# A nanobody against an XRE family regulator from Micrococcales

The nanobody covers a mostly helical surface of its target, an XRE family transcriptional regulator from Micrococcales, where aromatic and small polar side chains lie alongside arginines. Every structure and outcome here is a model's prediction, with no laboratory measurement behind it.

Target sequence: MATTVRHDQRPGLRAHEDSIRLPFSELVSQLRDILGVRVVAYIGGVKSARSVSTWAEGASKPSEADQQRLRDAFYAAALLRESYDATTVQSWFRGMNPALNDEAPAQVLREGDQMKAARDVITAAKSFAHIG

Starting nanobody: QVQLVESGGGLVQAGGSLRLSCTASGYTGIFFAMAWYRQAPGKERELVAAISSGGSTNYADSVKGRFTISRDNTKNTVSLQMDSLKPEDTAVYYCNAQKPGEDGLFLKHFWGQGTQVTVSS

Structure prediction before any mutation:
């Protein structure tokens, strides 16, 4: 009964707005709840869960480039969460994707050319969620 | 070596039911997730339903309320109960299982060969 009626709005709009406007610490906290700490650490270019925790607490920040990678990951994850549970979104980020040359979306975001990688991953996420 | 074998496909009239089953062999652990995908002629393969190792489920909007996914962790079997079938459900249905690769971070996907479901009007 407690549905806030955002599902009639354009699909992915809230995910996009949040990816831009959330404070970085809150964005990381929400992203970790969706993808798990290991995927967030990987995309953010660190090996430890502690680094992700300090980001989520607002105690530290990675480079501006890595902050943007995490915002791009958030956009993809949040728009997928409009249709799928967190486990399915994790599977999508961690598994080989034919639309991404059989690379995992998390790997593309970390290792690819940053602007192209973000565009390719977000486009693939929209396709997976059936959002134009 | 992981192998997935589907069964239960066939021809059914609209409004009817089918139960798909898929058994994985060659892996003694618990898969991170198991799922059913489908592909109709001329369309891309799409997720139908997924189920995590802990039993959490997710469904495509087009099948919610009509399809039920379940898994048996002891037999590494996933099933899809398909009720109130429509001609639009006509497709090849593929079983999918996912486990961590050697690095533990990325998932390897395994696919069955597919089973045809045809729903006649």
């Amino acid at each position: 009964m407690a549905t806030t009626v955002r599902h009639d709005q354009r699909p992915g709009l809230r995910a996009h707005e949040d990816s831009i406007r959330l404070p970085f610490s809150e964005l990381v906290s929400q992203l970790r709840d969706i993808l798990g700490v290991r995927v967030v650490a990987y995309i953010g270019g660190v090996k430890s869960a502690r680094s992700v925790s300090t980001w989520a607490e607002g105690a530290s920040k990675p480079s501006e480039a890595d902050q943007q990678r995490l915002r791009d990951a958030f956009y993809a994850a949040a728009l997928l969460r409009e249709s799928y549970d967190a486990t399915t979104v994790q599977s999508w980020f961690r598994g080989m994707n034919p639309a991404l040359n059989d690379e995992a979306p998390a790997q593309v975001l970390r290792e690819g050319d940053q602007m192209k990688a973000a565009r390719d991953v977000i486009t693939a996420a929209k396709s997976f969620a059936h959002i134009g | 070596q992981v192998q997935l074998v589907e069964s239960g496909g066939g021809l059914v009239q609209a409004g009817g039911s089918l139960r798909l089953s898929c058994t994985a062999s060659g892996y003694t652990g618990i898969f991170f997730a198991m799922a059913w995908y489908r592909q109709a002629p001329g369309k891309e393969r799409e997720l139908v339903a997924a189920i995590s190792s802990g039993g959490s489920t997710n469904y495509a909007d087009s099948v919610k309320g009509r399809f039920t996914i379940s898994r048996d962790n002891t037999k590494n079997t996933v099933s899809l109960q398909m009720d109130s079938l429509k001609p639009e459900d006509t497709a090849v249905y593929y079983c999918n299982a996912q486990k961590p690769g050697e690095d533990g971070l990325f998932l390897k996907h395994f696919w069955g060969q597919g089973t045809q479901v045809t729903v006649s009007s």

Numbering runs sequentially along each chain, without an antibody scheme. At the start, the binder's CDR3 lies against target R38, V39, Y42 and the stretch around R94. CDR1 and CDR2 meet target Y84, D85 and T87, and framework L47 rests on target Y84 and F128. Each design is compared with the working design, the best one so far.

## CDR1 and CDR3

The first design carries A33L in CDR1, and predicted affinity rises. Alanine only grazes target S91, whereas leucine brushes T87 and T88 too, and binder N58 gains a hydrogen bond to T88. The longer side chain may fill a little spare room. L33 is kept.

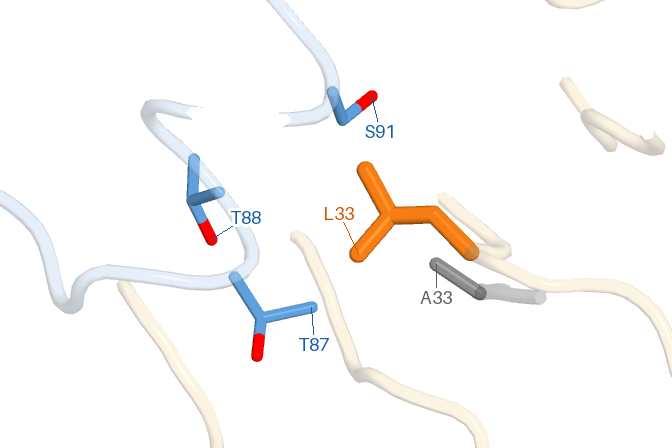
A33L beside target T87, T88 and S91, with the old side chain gray, the new one orange and target residues blue. Only one of the repeated predictions is pictured each time, with dashes for its possible hydrogen bonds; the description keeps to bonds found in a majority of the models.

L105F in CDR3 leaves predicted affinity about level. Phenylalanine packs on target R38, V39 and Y42 as leucine does, and keeps the backbone hydrogen bond to R94. The backbones of binder D103 and G104 lose hydrogen bonds to target R38 and R94, respectively. The patch seems to accept either hydrophobic residue, and leucine stays for now.

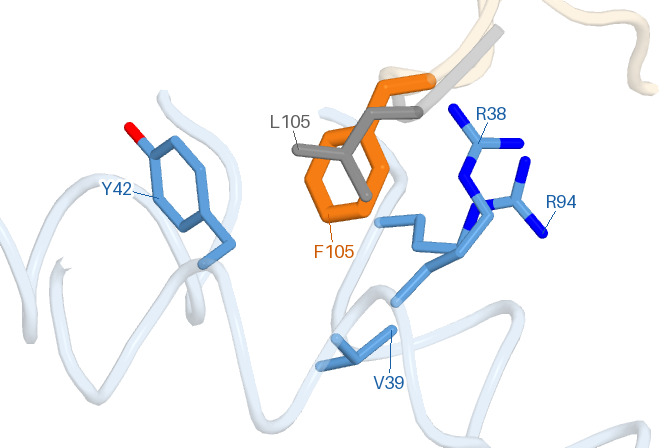
L105F with target R38, V39, Y42 and R94.

With H109T, further along CDR3, the design comes out ahead in the prediction. Histidine packs on target G95, while threonine makes no steady contact, so the contacts do not explain the gain. T109 joins the working design.

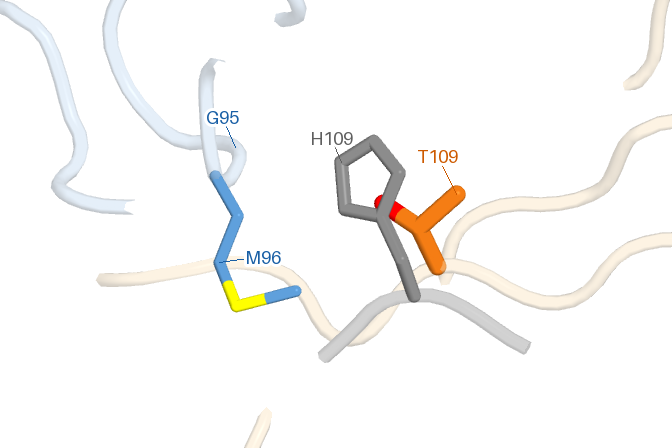
H109T near target G95 and M96.

## CDR2 and the surface around target Y84

A50H makes the nanobody less likely to bind, by the model. Alanine hardly reaches target T88, and histidine packs on Y84, T88 and F128. However, binder L47 loses Y84, and binder N58 loses its hydrogen bond to the backbone of target D85. The ring probably crowds its neighbours, and alanine is retained.

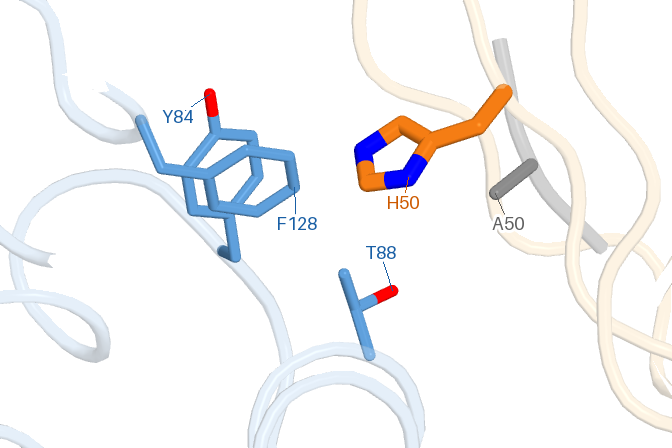
A50H with target Y84, T88 and F128.

Predicted affinity rises with N58F, which is carried forward. Asparagine packs on target Y84 and D85 and hydrogen-bonds to the D85 backbone. Phenylalanine gives up that bond but extends the packing to S83. A broad, flat ring plausibly gains more here than is lost with an exposed hydrogen bond, which has to compete with water.

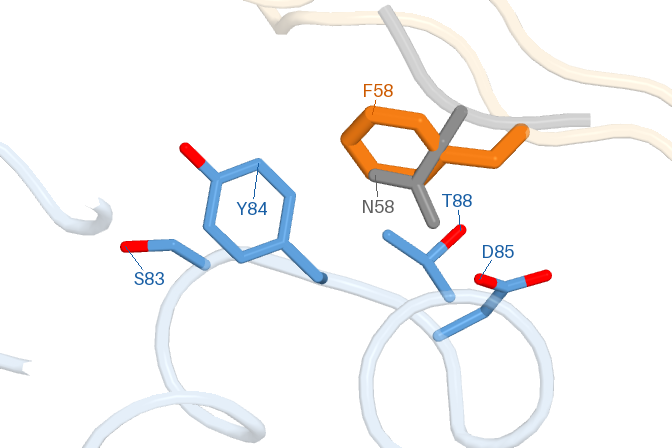
N58F with target S83, Y84, D85 and T88.

Pairing F32W in CDR1 with F58I puts the design far behind in the prediction. The pose shifts: residue 32 moves from target T87 and S91 to Q90 and R94, and residue 58 trades S83 and D85 for F128 while keeping Y84. Binder L47 loses Y84 and binder Q98 loses its hydrogen bond to S91, and new contacts elsewhere evidently do not compensate. Either mutation could be responsible, and neither is kept.

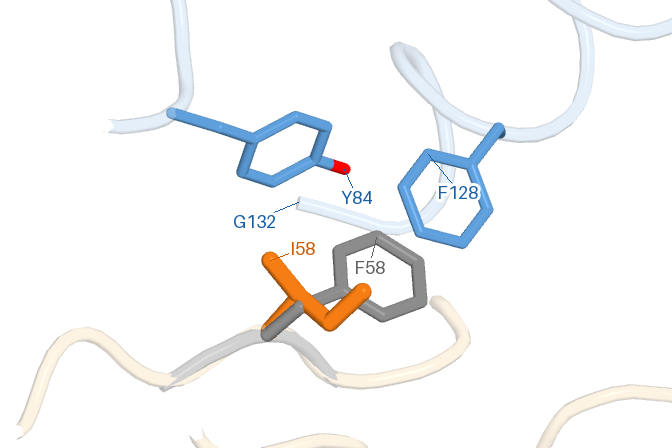
F58I with target Y84, F128 and G132, the old binder laid onto the new pose.

## CDR3 along target S91 and R94

The next design combines P100E with L105F and is more likely to bind, by the model. Proline has no steady target contact, whereas glutamate forms a salt bridge with target R94. F105 keeps the leucine's contacts, while binder G104 and F106 lose theirs with R94. Since L105F alone was neutral in an earlier background, the charge pair is the likelier cause, though P100E is never tested alone. Both mutations enter the working design.

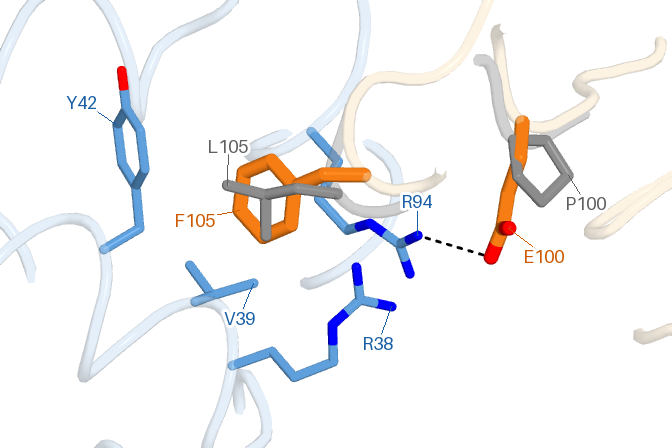
P100E and L105F with target R38, V39, Y42 and R94.

Q98Y lowers predicted affinity. Glutamine hydrogen-bonds to target S91, and tyrosine only packs against it. The serine hydroxyl seems better served by a flexible amide than by a bulky ring, so Q98 stays.

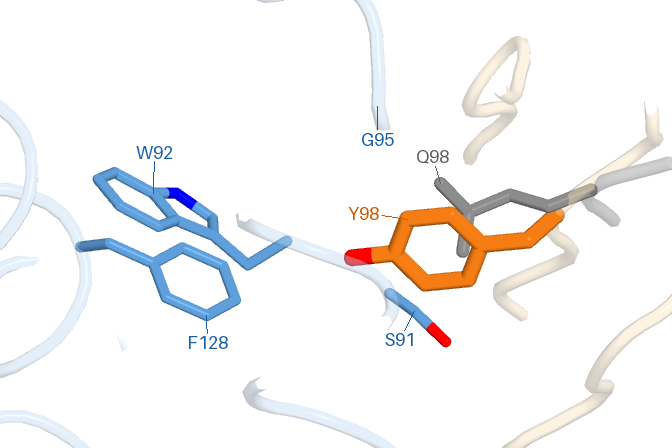
Q98Y with target S91, W92, G95 and F128.

## The CDR2 contact with target S83 to D85

Predicted affinity falls steeply with F58L. Leucine packs on target Y84 and T88 but gives up the ring's contacts with S83 and D85, and framework E44 loses a hydrogen bond to target H130. This single mutation suggests that hydrophobicity is not enough at position 58, and that the ring's shape and reach matter. F58 remains.

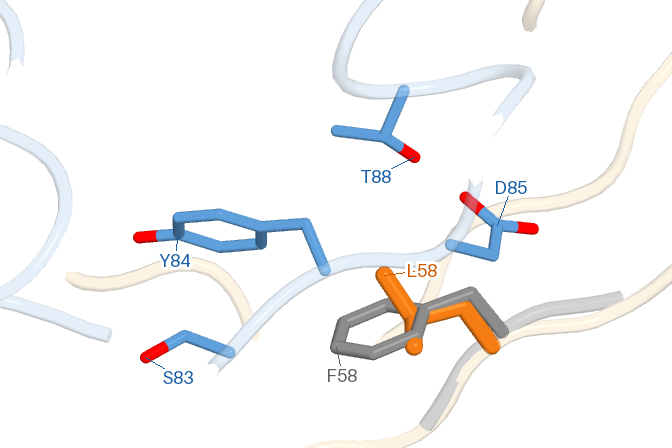
F58L with target S83, Y84, D85 and T88.

## CDR3 around target Y42 and R94

The F106Q design comes out behind in the prediction and is set aside. Phenylalanine packs on target Y42, A104 and Q107. Glutamine keeps A104 and hydrogen-bonds to Q107 but loses Y42, while binder F105 trades target R38 for R94 and A106. The new polar bond apparently cannot replace packing between aromatic rings.

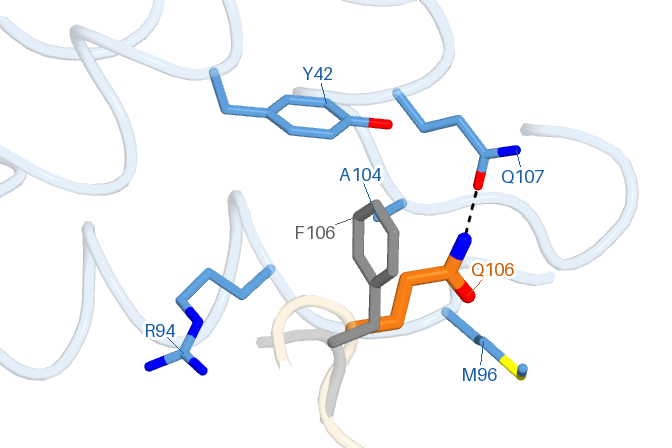
F106Q with target Y42, R94, M96, A104 and Q107.

With F105W and F106W together, predicted affinity also falls. W105 keeps target R38 and V39 but packs on R94 in place of Y42. W106 adds target R94 and A106 to the phenylalanine's contacts, and binder G104 loses its backbone hydrogen bond to R38. The larger rings may push the loop out of place, though their effects cannot be separated. Both phenylalanines stay.

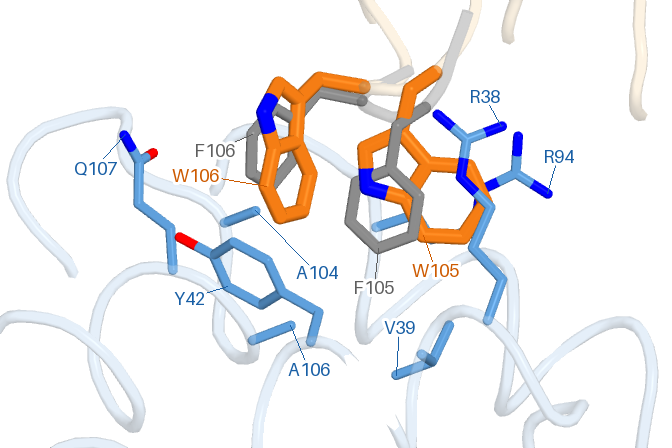
F105W and F106W with target R38, V39, Y42, R94, A104, A106 and Q107.

F105Q with L107H is far less likely to bind, by the model. Q105 keeps the backbone bond to target R94 but none of the packing on R38, V39 and Y42. H107 retains the leucine's contacts with S91 and R94, adding packing on G95 and a hydrogen bond to the S91 backbone. The pose shifts, and binder F32, E44 and L47 lose their contacts with target T87, H130 and Y84. Lost hydrophobic packing is a plausible cause, but neither mutation is isolated, and both are dropped.

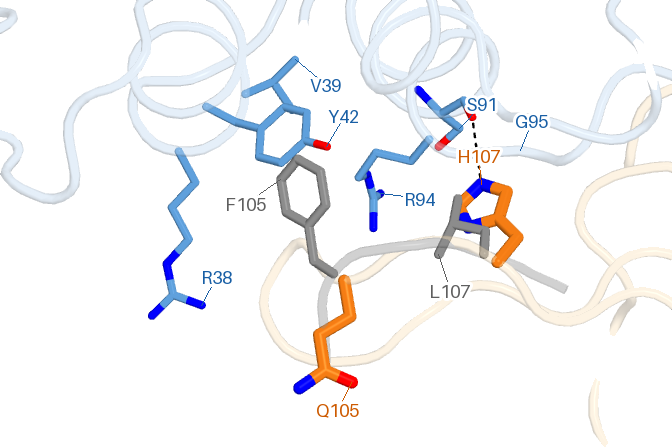
F105Q and L107H with target R38, V39, Y42, S91, R94 and G95.

## CDR3 beside target G95, M96 and R38

T109H restores the original histidine and leaves predicted affinity essentially unchanged. Threonine now skims target M96, and histidine skims G95 and M96. Binder F106 regains packing on R94 while binder Q98 loses its bond to S91. The earlier advantage of threonine may therefore depend on the rest of the design, but T109 stays.

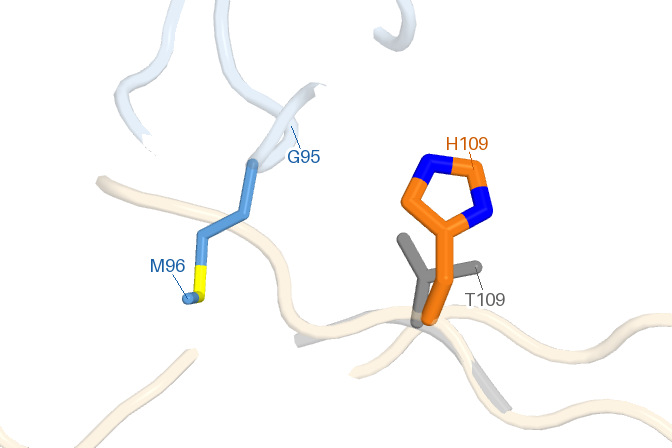
T109H near target G95 and M96.

Combining F58L with L107P sends predicted affinity sharply down. The model finds no reliable pose, so there are no new contacts to read. F58L is already costly alone, and proline lacks the amide hydrogen that L107 may use to pair with the backbone of target R94. The pair is discarded.

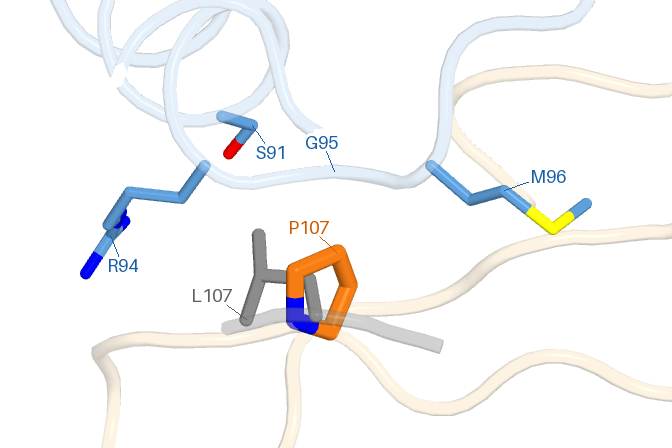
L107P with target S91, R94, G95 and M96.

F106S with L107I likewise lands far behind in the prediction and is not kept. Again the nanobody cannot be placed with confidence. Serine is probably too small to replace the ring on target Y42, A104 and Q107, and isoleucine branches close to the backbone that pairs with R94. The share of each is unknown.

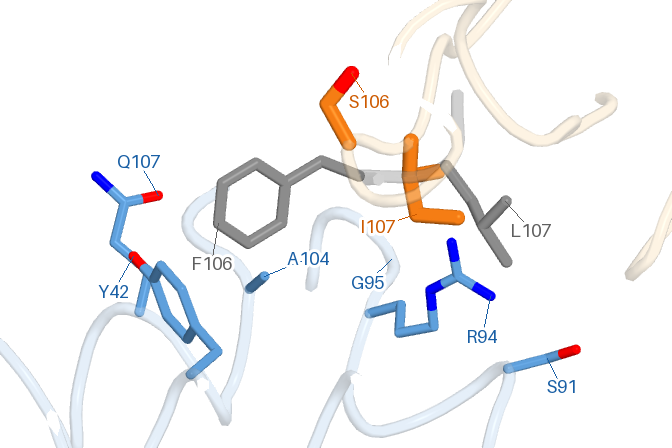
F106S and L107I with target Y42, S91, R94, G95, A104 and Q107.

G104T brings a large fall in predicted affinity, so glycine stays. Its backbone hydrogen-bonds to target R38, which threonine scarcely touches. Binder F105 and F106 gain packing on R94, but binder E44 loses target H130 and binder F58 loses S83. The loop may need a backbone conformation that glycine adopts easily and threonine resists.

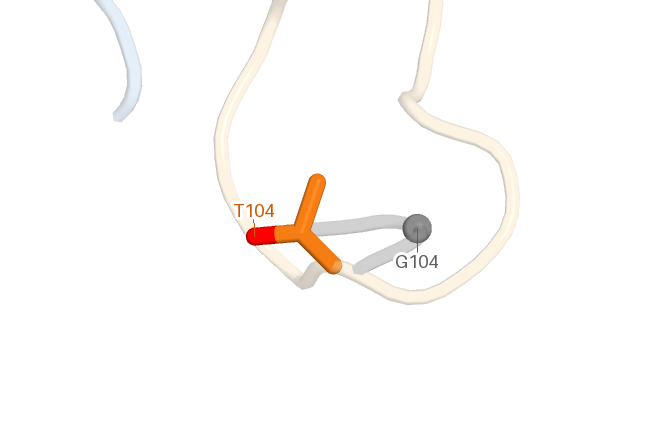
G104T, with no target residue close enough to be drawn.

## The complete interface

The best design carries A33L, N58F, P100E, L105F and H109T. It comes out far ahead of the start in the prediction, with a confidently modelled interface.

Final nanobody: QVQLVESGGGLVQAGGSLRLSCTASGYTGIFFLMAWYRQAPGKERELVAAISSGGSTFYADSVKGRFTISRDNTKNTVSLQMDSLKPEDTAVYYCNAQKEGEDGFFLKTFWGQGTQVTVSS

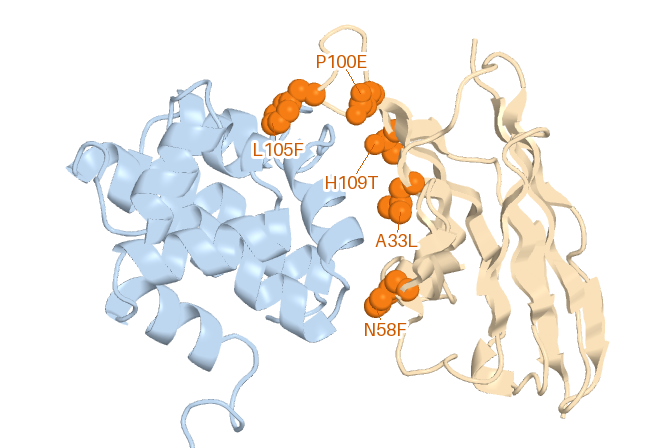
The final complex, target pale blue and binder pale orange, with side chains that differ from the start as orange spheres.

The predictions favor a binder that grips this target with both CDR2 and CDR3. In CDR2, they favor phenylalanine at 58 across target S83, Y84 and D85, and a small residue at 50 that leaves L47 room on Y84. Nearby, the favored design has F32 and L33 by target T87 and S91, and framework E44 bonded to target H130.

In CDR3, they favor glutamine at 98 for target S91, glycine at 104 for target R38, and probably glutamate at 100 for target R94. Leucine or phenylalanine at 105 covers target R38, V39 and Y42, phenylalanine at 106 meets Y42 from alongside, and leucine at 107 pairs its backbone with R94. Position 109 matters less clearly.

The predictions argue against branched aliphatic residues at 58, rings at 50 or 98, threonine at 104, polar replacements across 105 to 107, and paired tryptophans at 105 and 106. Extra contacts tend not to help when they displace those already holding the nanobody in place.